Target, a bacterial DUF302 domain-containing protein: MVTSTSTTPVPFTLGGRRRKPRASGRGVVRCHRLEYHCGNTRKFTLQDLAFGKTTSLTHDEAIARVTADLAKEGFGVLTEIDVAATMKKKLGLEMPPYRILGACNPQFAQRALEAEPQIGALLPCNVVVRTNDTGATVVEVMDPGAVLGLVGRPEITLIAAEVRSRLERVLRGV

Starting minibinder: SDEDERQEILDEKEMNEFLQLLSEYDDRERIKEIIRTMQESARNRPELKRQVDVMQRALDKLEDDDDHQ

Backbone model:
Amino acid sequence: MVTSTSTTPVPFTLGGRRRKPRASGRGVVRCHRLEYHCGNTRKFTLQDLAFGKTTSLTHDEAIARVTADLAKEGFGVLTEIDVAATMKKKLGLEMPPYRILGACNPQFAQRALEAEPQIGALLPCNVVVRTNDTGATVVEVMDPGAVLGLVGRPEITLIAAEVRSRLERVLRGV
Amino acid sequence: SDEDERQEILDEKEMNEFLQLLSEYDDRERIKEIIRTMQESARNRPELKRQVDVMQRALDKLEDDDDHQ
């Protein structure tokens, strides 16, 4: 039995002994106690770089629907990371379902890489499917307009906008 | 001022590049959708608003050219 000698009062424990089945009213994302504002409106700067929605689909249904809708928009899923399984396997930690899908549309990718070879550091477009504190499925997408628009090149900006428009349609189907 | 003049020159150059790129689209409604999506991306990123304004100027010019054909 391994015990940490740290007596930190930090409540962050992945898969640990303090599973909260849901965090209504408290915005547990850090919070300490009061979540005086809506619990899933994260006050993170990531709202500037990503967009998403909560869905009534189950975790697996959302992954399947997102994958199918991405294909209709010309995106293949080139990479896939099961974060929850990886954390359990590597660290022995339990966490809610969390999957990252790396979506790529080859035509847009080819144009972007030709215009700016270093842009591959910002690709592919990640789509996250995860279970939140209330047990609902959330789908979140990297905002290519916000991320790639910072490159400041008109052709990259147009590619980013085209990609974002398609990802918005994918989200509407979830 | 010299800075204002330089910025206007850069903006016009960028607008013309957008104009050239957007003129290859065959559907003005797709261009409008592109601009709308970038407006959404710029909503929380003020550094992107200037570029969106420049994109809009390019679309306005394309629509003027259509009206005169």

All structures and binding changes were predicted by a computational model, and none was measured.

## Variant 1

Asn44 to Asp and Gln51 to Ile were examined together. The binder's loop residue Asn44 had grazed target Gln47 and Asp48, while Gln51, in helix 3, had hydrogen-bonded to target Thr157. Predicted binding was greatly diminished, and no reliable pose emerged. Isoleucine cannot make that hydrogen bond, and aspartate may have been repelled by Asp48.

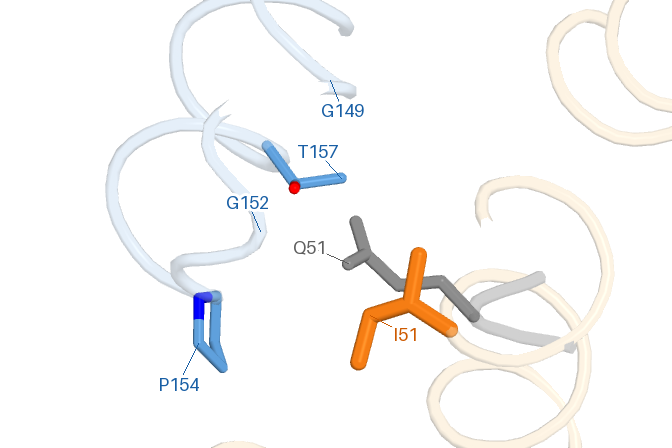
Gln51 to Ile on the starting pose, with the old side chain gray, the new one orange, and target Gly149, Gly152, Pro154 and Thr157 blue. Here and below, any dashes link polar atoms that lie close in one sampled model; the text follows the consensus of the predictions, so the two can differ.

## Variant 2

This variant combined Leu21 to Gln, Glu33 to Ala and Asn44 to Gly. Leu21, in helix 1, had rested against target Pro154, Glu155 and Leu158, and Glu33, in helix 2, had hydrogen-bonded to target Ser165. Predicted binding was severely impaired, leaving the pose uncertain. Polar glutamine probably suited the largely nonpolar patch poorly, though its share of the loss was not isolated.

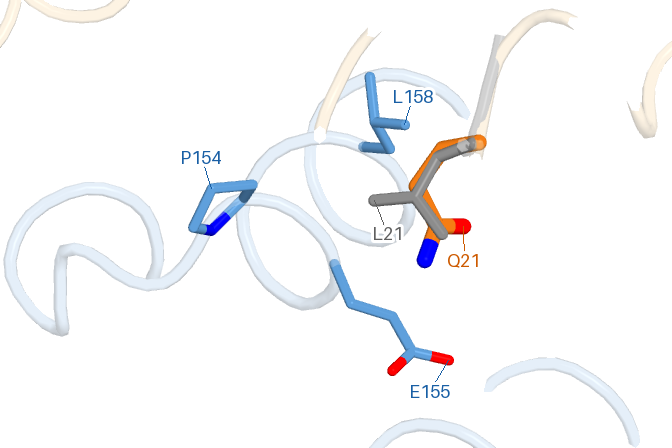
Leu21 to Gln on the starting pose, beside target Pro154, Glu155 and Leu158.

## Variant 3

The binder was altered by Thr37 to Gly and Leu48 to Phe. Thr37 had leaned on target Arg164, and Leu48 on target Ala146 and Gly149. The modelled grip loosened. Gly37 made a backbone hydrogen bond to Arg164, Phe48 lay against target Gly145 and Gly149, and the binder's Phe18 and Leu21 lost target Leu158. The larger ring may have shifted the binder, or glycine may have weakened helix 2.

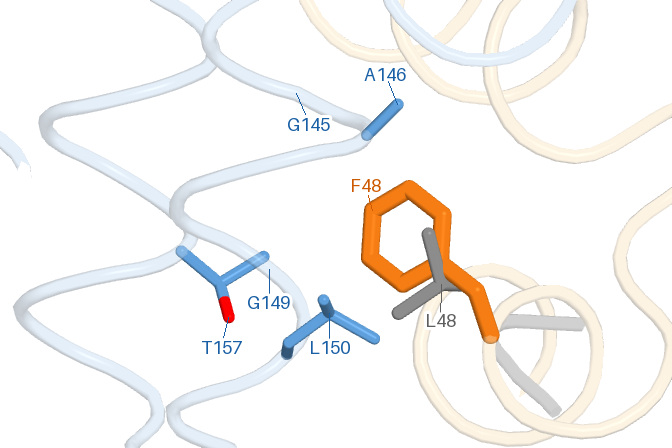
Leu48 to Phe, with target Gly145, Ala146, Gly149, Leu150 and Thr157.

## Variant 4

Glu33 to Asp and Glu40 to Arg both lay in helix 2. Glu33 had bonded to target Ser165 while sitting near the like charge of target Glu168, and Glu40 had only brushed target Arg164. Predicted affinity increased, and this became the current lead. Asp33 made no lasting contact. Arg40, though close to the positive Arg164, formed a salt bridge with Glu168 as the binder's Arg36 lost its own. Shortening residue 33 may have eased repulsion from Glu168.

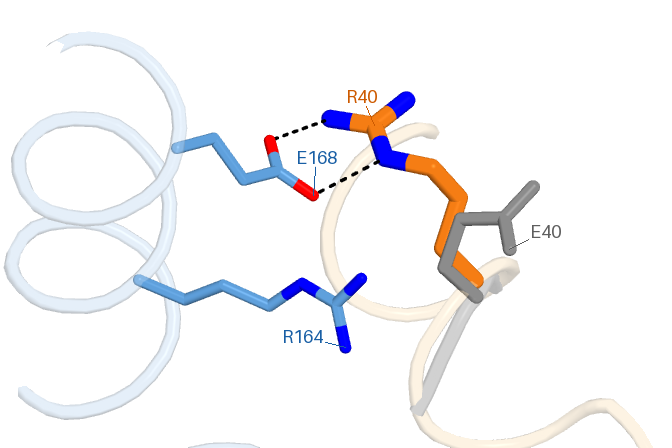
Glu40 to Arg, with target Arg164 and Glu168.

## Variant 5

Next came Glu29 to Asp, Thr37 to Ala and Arg40 to Glu. Glu29 had no regular partner, Thr37 had touched target Ala161 and Arg164, and Arg40 had paired with target Glu168. Predicted affinity was higher than the current lead's, and all three substitutions were kept.

Ala37 settled against target Arg164 and Ser165, while Asp29 stayed free and Glu40 made only glancing contact. On the binder, Asp33 gained a hydrogen bond to Ser165, Ile34 regained target Ala161, and Arg36 recovered its bridge to Glu168. Small, helix-favoring alanine plausibly let helix 2 seat better, and the Arg40 bridge appeared dispensable.

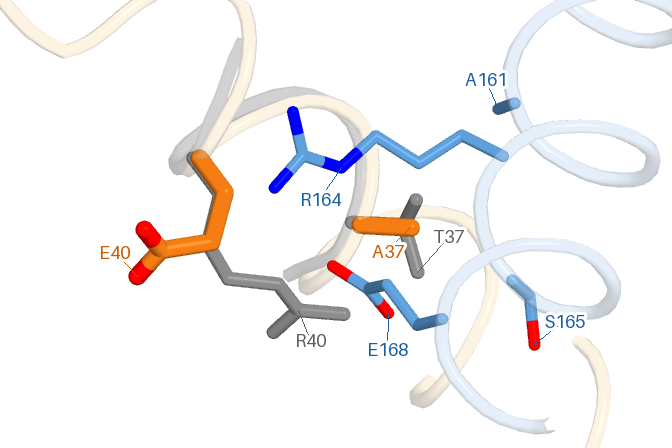
Thr37 to Ala and Arg40 to Glu, with target Ala161, Arg164, Ser165 and Glu168.

## Variant 6

This variant carried Phe18 to Leu, Asn44 to Asp and Leu48 to Val. Phe18 had covered target Pro154 and Thr157, Asn44 had skimmed target Arg42 and Asp48, and Leu48 had met target Ala146, Gly149 and Leu150. The combination was predicted to be strongly affinity-lowering and gave no dependable pose. Shrinking two hydrophobic side chains probably left gaps at the interface.

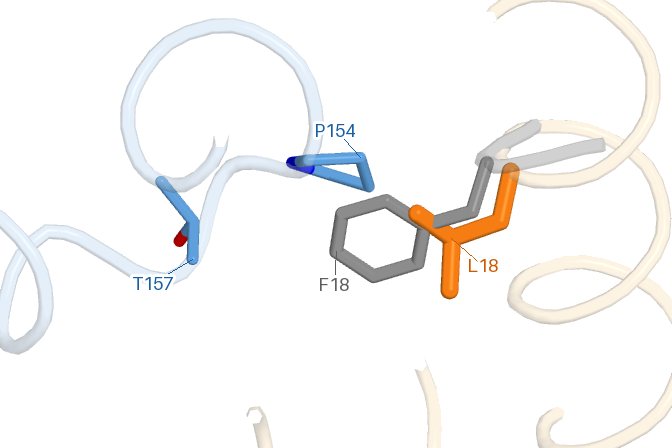
Phe18 to Leu on the lead's pose, beside target Pro154 and Thr157.

## Variant 7

Met38 to Ser and Arg45 to Glu were examined. Met38, in helix 2, had spanned target Gly145, Thr157 and Ala161. The loop residue Arg45 had touched target Phe44 and Asp48, hydrogen-bonding to the latter's backbone. Computed binding was sharply diminished. Ser38 only grazed target Glu162, and Glu45 formed salt bridges with target Arg169 and Arg172, suggesting a displaced binder. The new charge pairs apparently could not replace methionine's nonpolar packing.

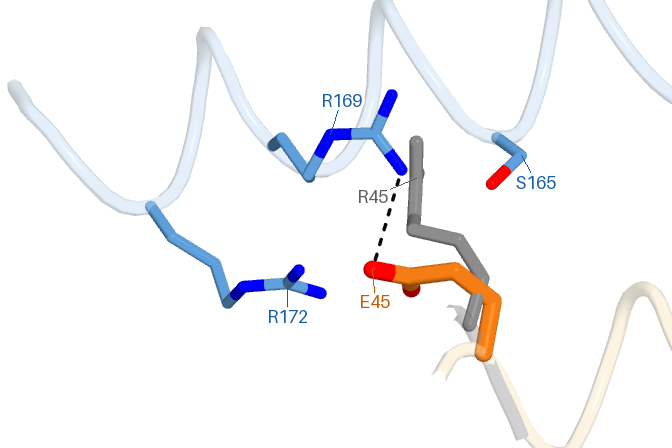
Arg45 to Glu, with the old binder laid onto the new pose, near target Ser165, Arg169 and Arg172.

## Variant 8

Phe18 to Trp was joined by Tyr25 to Ile and Arg45 to Asn. Phe18 had sat on target Pro154 and Thr157, and Arg45 on target Phe44 and Asp48. Tyr25, in a loop, had touched target Leu158 and hydrogen-bonded to target Glu162. Modelled binding was badly impaired, with no trustworthy pose. Tryptophan may have been too bulky, and isoleucine lacks tyrosine's bonding hydroxyl.

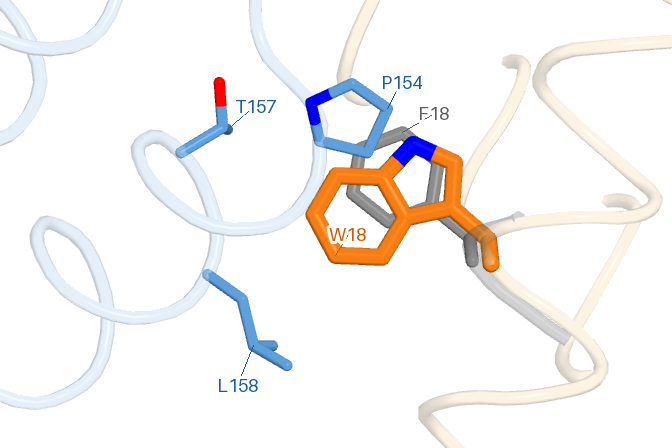
Phe18 to Trp on the lead's pose, beside target Pro154, Thr157 and Leu158.

## Variant 9

The binder received Arg30 to Phe and Gln51 to Ala. Arg30, in helix 2, had formed a salt bridge with target Glu162, and Gln51 had hydrogen-bonded to target Thr157 and the backbone of target Gly149. The predicted grip loosened drastically, and the pose was unresolved. Neither replacement could supply these polar links, which probably helped position the helices.

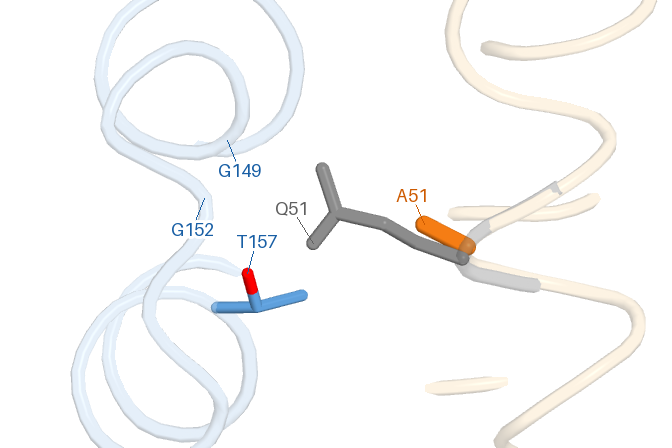
Gln51 to Ala on the lead's pose, beside target Gly149, Gly152 and Thr157.

## Variant 10

The substitutions were Glu17 to Gln, Gln39 to Lys and Arg45 to Ser. Glu17 had touched target Pro154, Gln39 had no lasting contact, and Arg45 had engaged target Phe44 and Asp48. Predicted affinity roughly held, and the current lead was retained. Gln17 kept Pro154, Lys39 stayed free, and Ser45 brushed target Leu150. The binder's Asn44 gained a hydrogen bond to Asp48, perhaps compensating for the arginine.

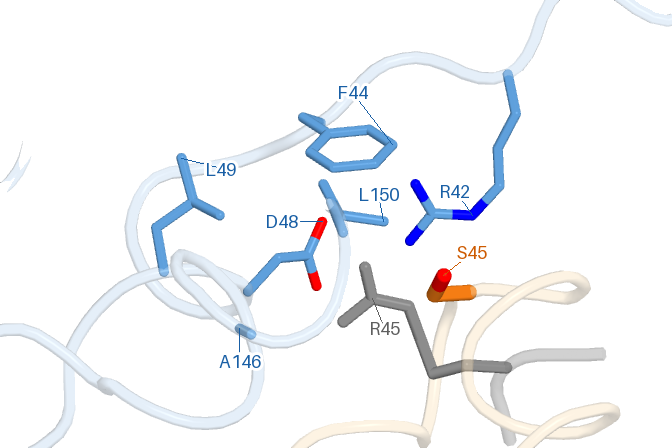
Arg45 to Ser, with target Arg42, Phe44, Asp48, Leu49, Ala146 and Leu150.

## Variant 11

Leu22 to Met was paired with Ile34 to Ala. Leu22, in helix 1, had pressed on target Leu158, and Ile34 on target Ala161 and Glu162. Computed affinity was higher, making this the current lead. Ala34 kept both partners, while Met22 scarcely reached Leu158 and the binder's Leu21 lost it. These contacts did not explain the gain, although a smaller residue 34 may have fitted the target helix more comfortably.

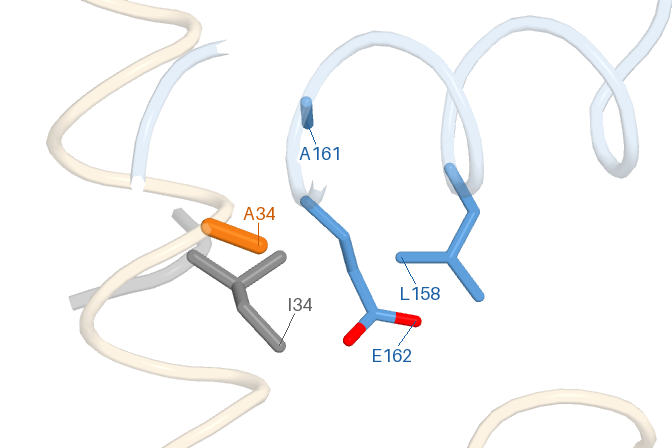
Ile34 to Ala, with target Leu158, Ala161 and Glu162.

## Variant 12

This variant introduced Glu17 to Met, Phe18 to Ile and Ala37 to Ile. Glu17 and Phe18 had shared target Pro154, with Phe18 also reaching target Thr157, and Ala37 had nestled against target Arg164 and Ser165. The set was predicted to be markedly affinity-lowering and yielded no convincing pose. Branched isoleucine may have crowded position 37 and poorly replaced the flat ring at 18.

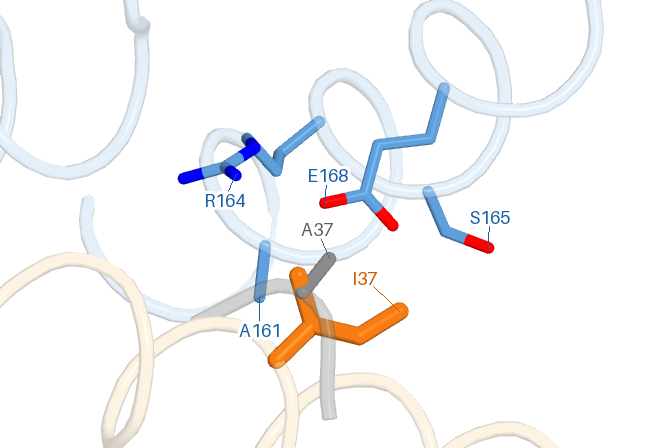
Ala37 to Ile, with target Ala161, Arg164, Ser165 and Glu168.

## Variant 13

Leu21 to Asn, Tyr25 to Asn and Arg43 to Tyr were examined. Leu21 had contacted target Pro154 and Glu155, Tyr25 target Leu158 and Glu162, and Arg43 had hydrogen-bonded to the backbone of target Gln47. Predicted binding was heavily diminished, without a credible pose. The two short, polar asparagines probably gave up too much packing, and the Arg43 bond may also have mattered.

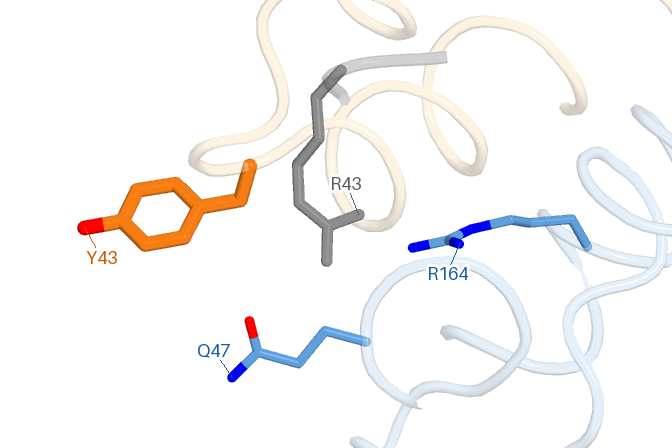
Arg43 to Tyr on the lead's pose, beside target Gln47 and Arg164.

## Variant 14

Leu21 to Val accompanied Arg30 to Ile and Glu40 to His. Leu21 had rested on target Pro154 and Glu155, Arg30 had paired with target Glu162, and Glu40 had grazed target Arg164 and Glu168. Modelled binding was greatly impaired. Val21 touched Glu155 and target Leu158, but both it and the binder's Glu14 were off Pro154. Ile30 met Glu162 without a salt bridge, and His40 remained peripheral. The lost bridge and thinner cover over Pro154 were the likeliest causes.

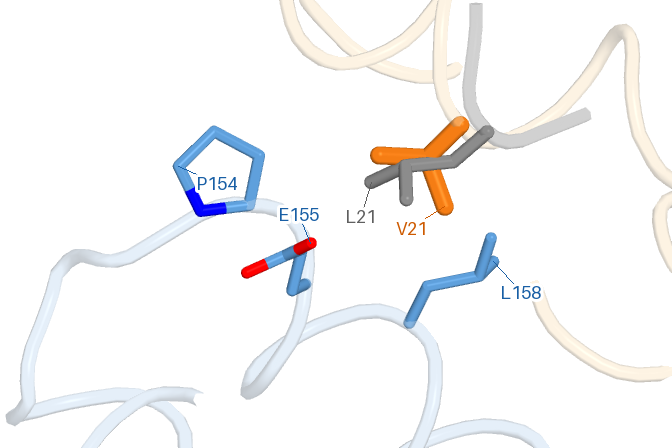
Leu21 to Val, with target Pro154, Glu155 and Leu158.

## Variant 15

The binder was altered by Glu40 to Lys, Ser41 to Asn and Leu48 to Phe. Glu40 had been marginal, Ser41 had hydrogen-bonded to target Asp143 while touching target Gly145 and Ala146, and Leu48 had lain on target Ala146 and Gly149. The expected grip loosened substantially, and no firm pose was found. Two larger side chains probably crowded this stretch of small target residues.

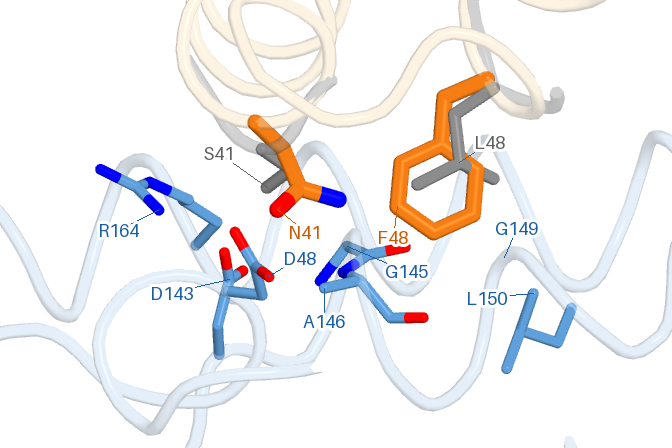
Ser41 to Asn and Leu48 to Phe on the lead's pose, with target Asp48, Asp143, Gly145, Ala146, Gly149, Leu150 and Arg164.

## The best design and the target's preferences

Variant 11 was best overall, with a confidently modelled interface and far stronger predicted binding than the start. It carried Leu22 to Met, Glu29 to Asp, Glu33 to Asp, Ile34 to Ala and Thr37 to Ala.

Final sequence: SDEDERQEILDEKEMNEFLQLMSEYDDRDRIKDAIRAMQESARNRPELKRQVDVMQRALDKLEDDDDHQ

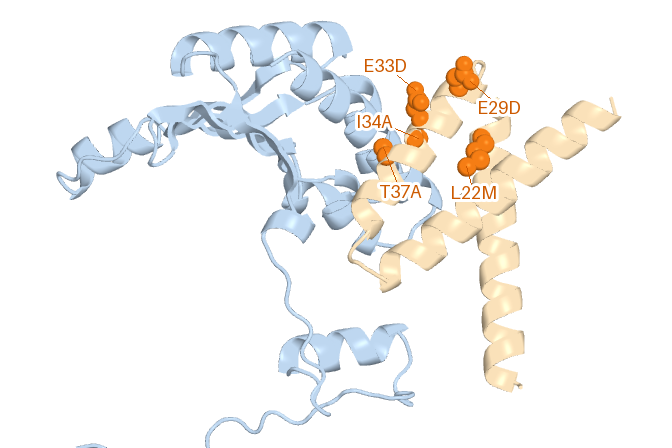
The final complex, with the target pale blue, the binder pale orange and the substituted side chains as orange spheres.

Substitutions were always made in groups, so single-position preferences remained inferences. The predictions favored nonpolar packing from the binder's Phe18 and Leu21 around target Pro154, Met38 across target Gly145, Thr157 and Ala161, and Leu48 on target Ala146 and Gly149. They favored small side chains at binder positions 34, 37 and 41, with alanine at the first two and serine bonding to target Asp143 at the third. They also favored keeping the polar links from the binder's Tyr25 and Arg30 to target Glu162, and from Gln51 to target Gly149 and Thr157.

Binder positions 17, 39 and 45 tolerated some polar replacements, and new salt bridges were no guarantee of better predicted binding. The predictions argued against resizing Phe18 or Leu48, making positions 21 or 38 polar, removing the links at 25, 30 or 51, and adding bulk at 37 or 41.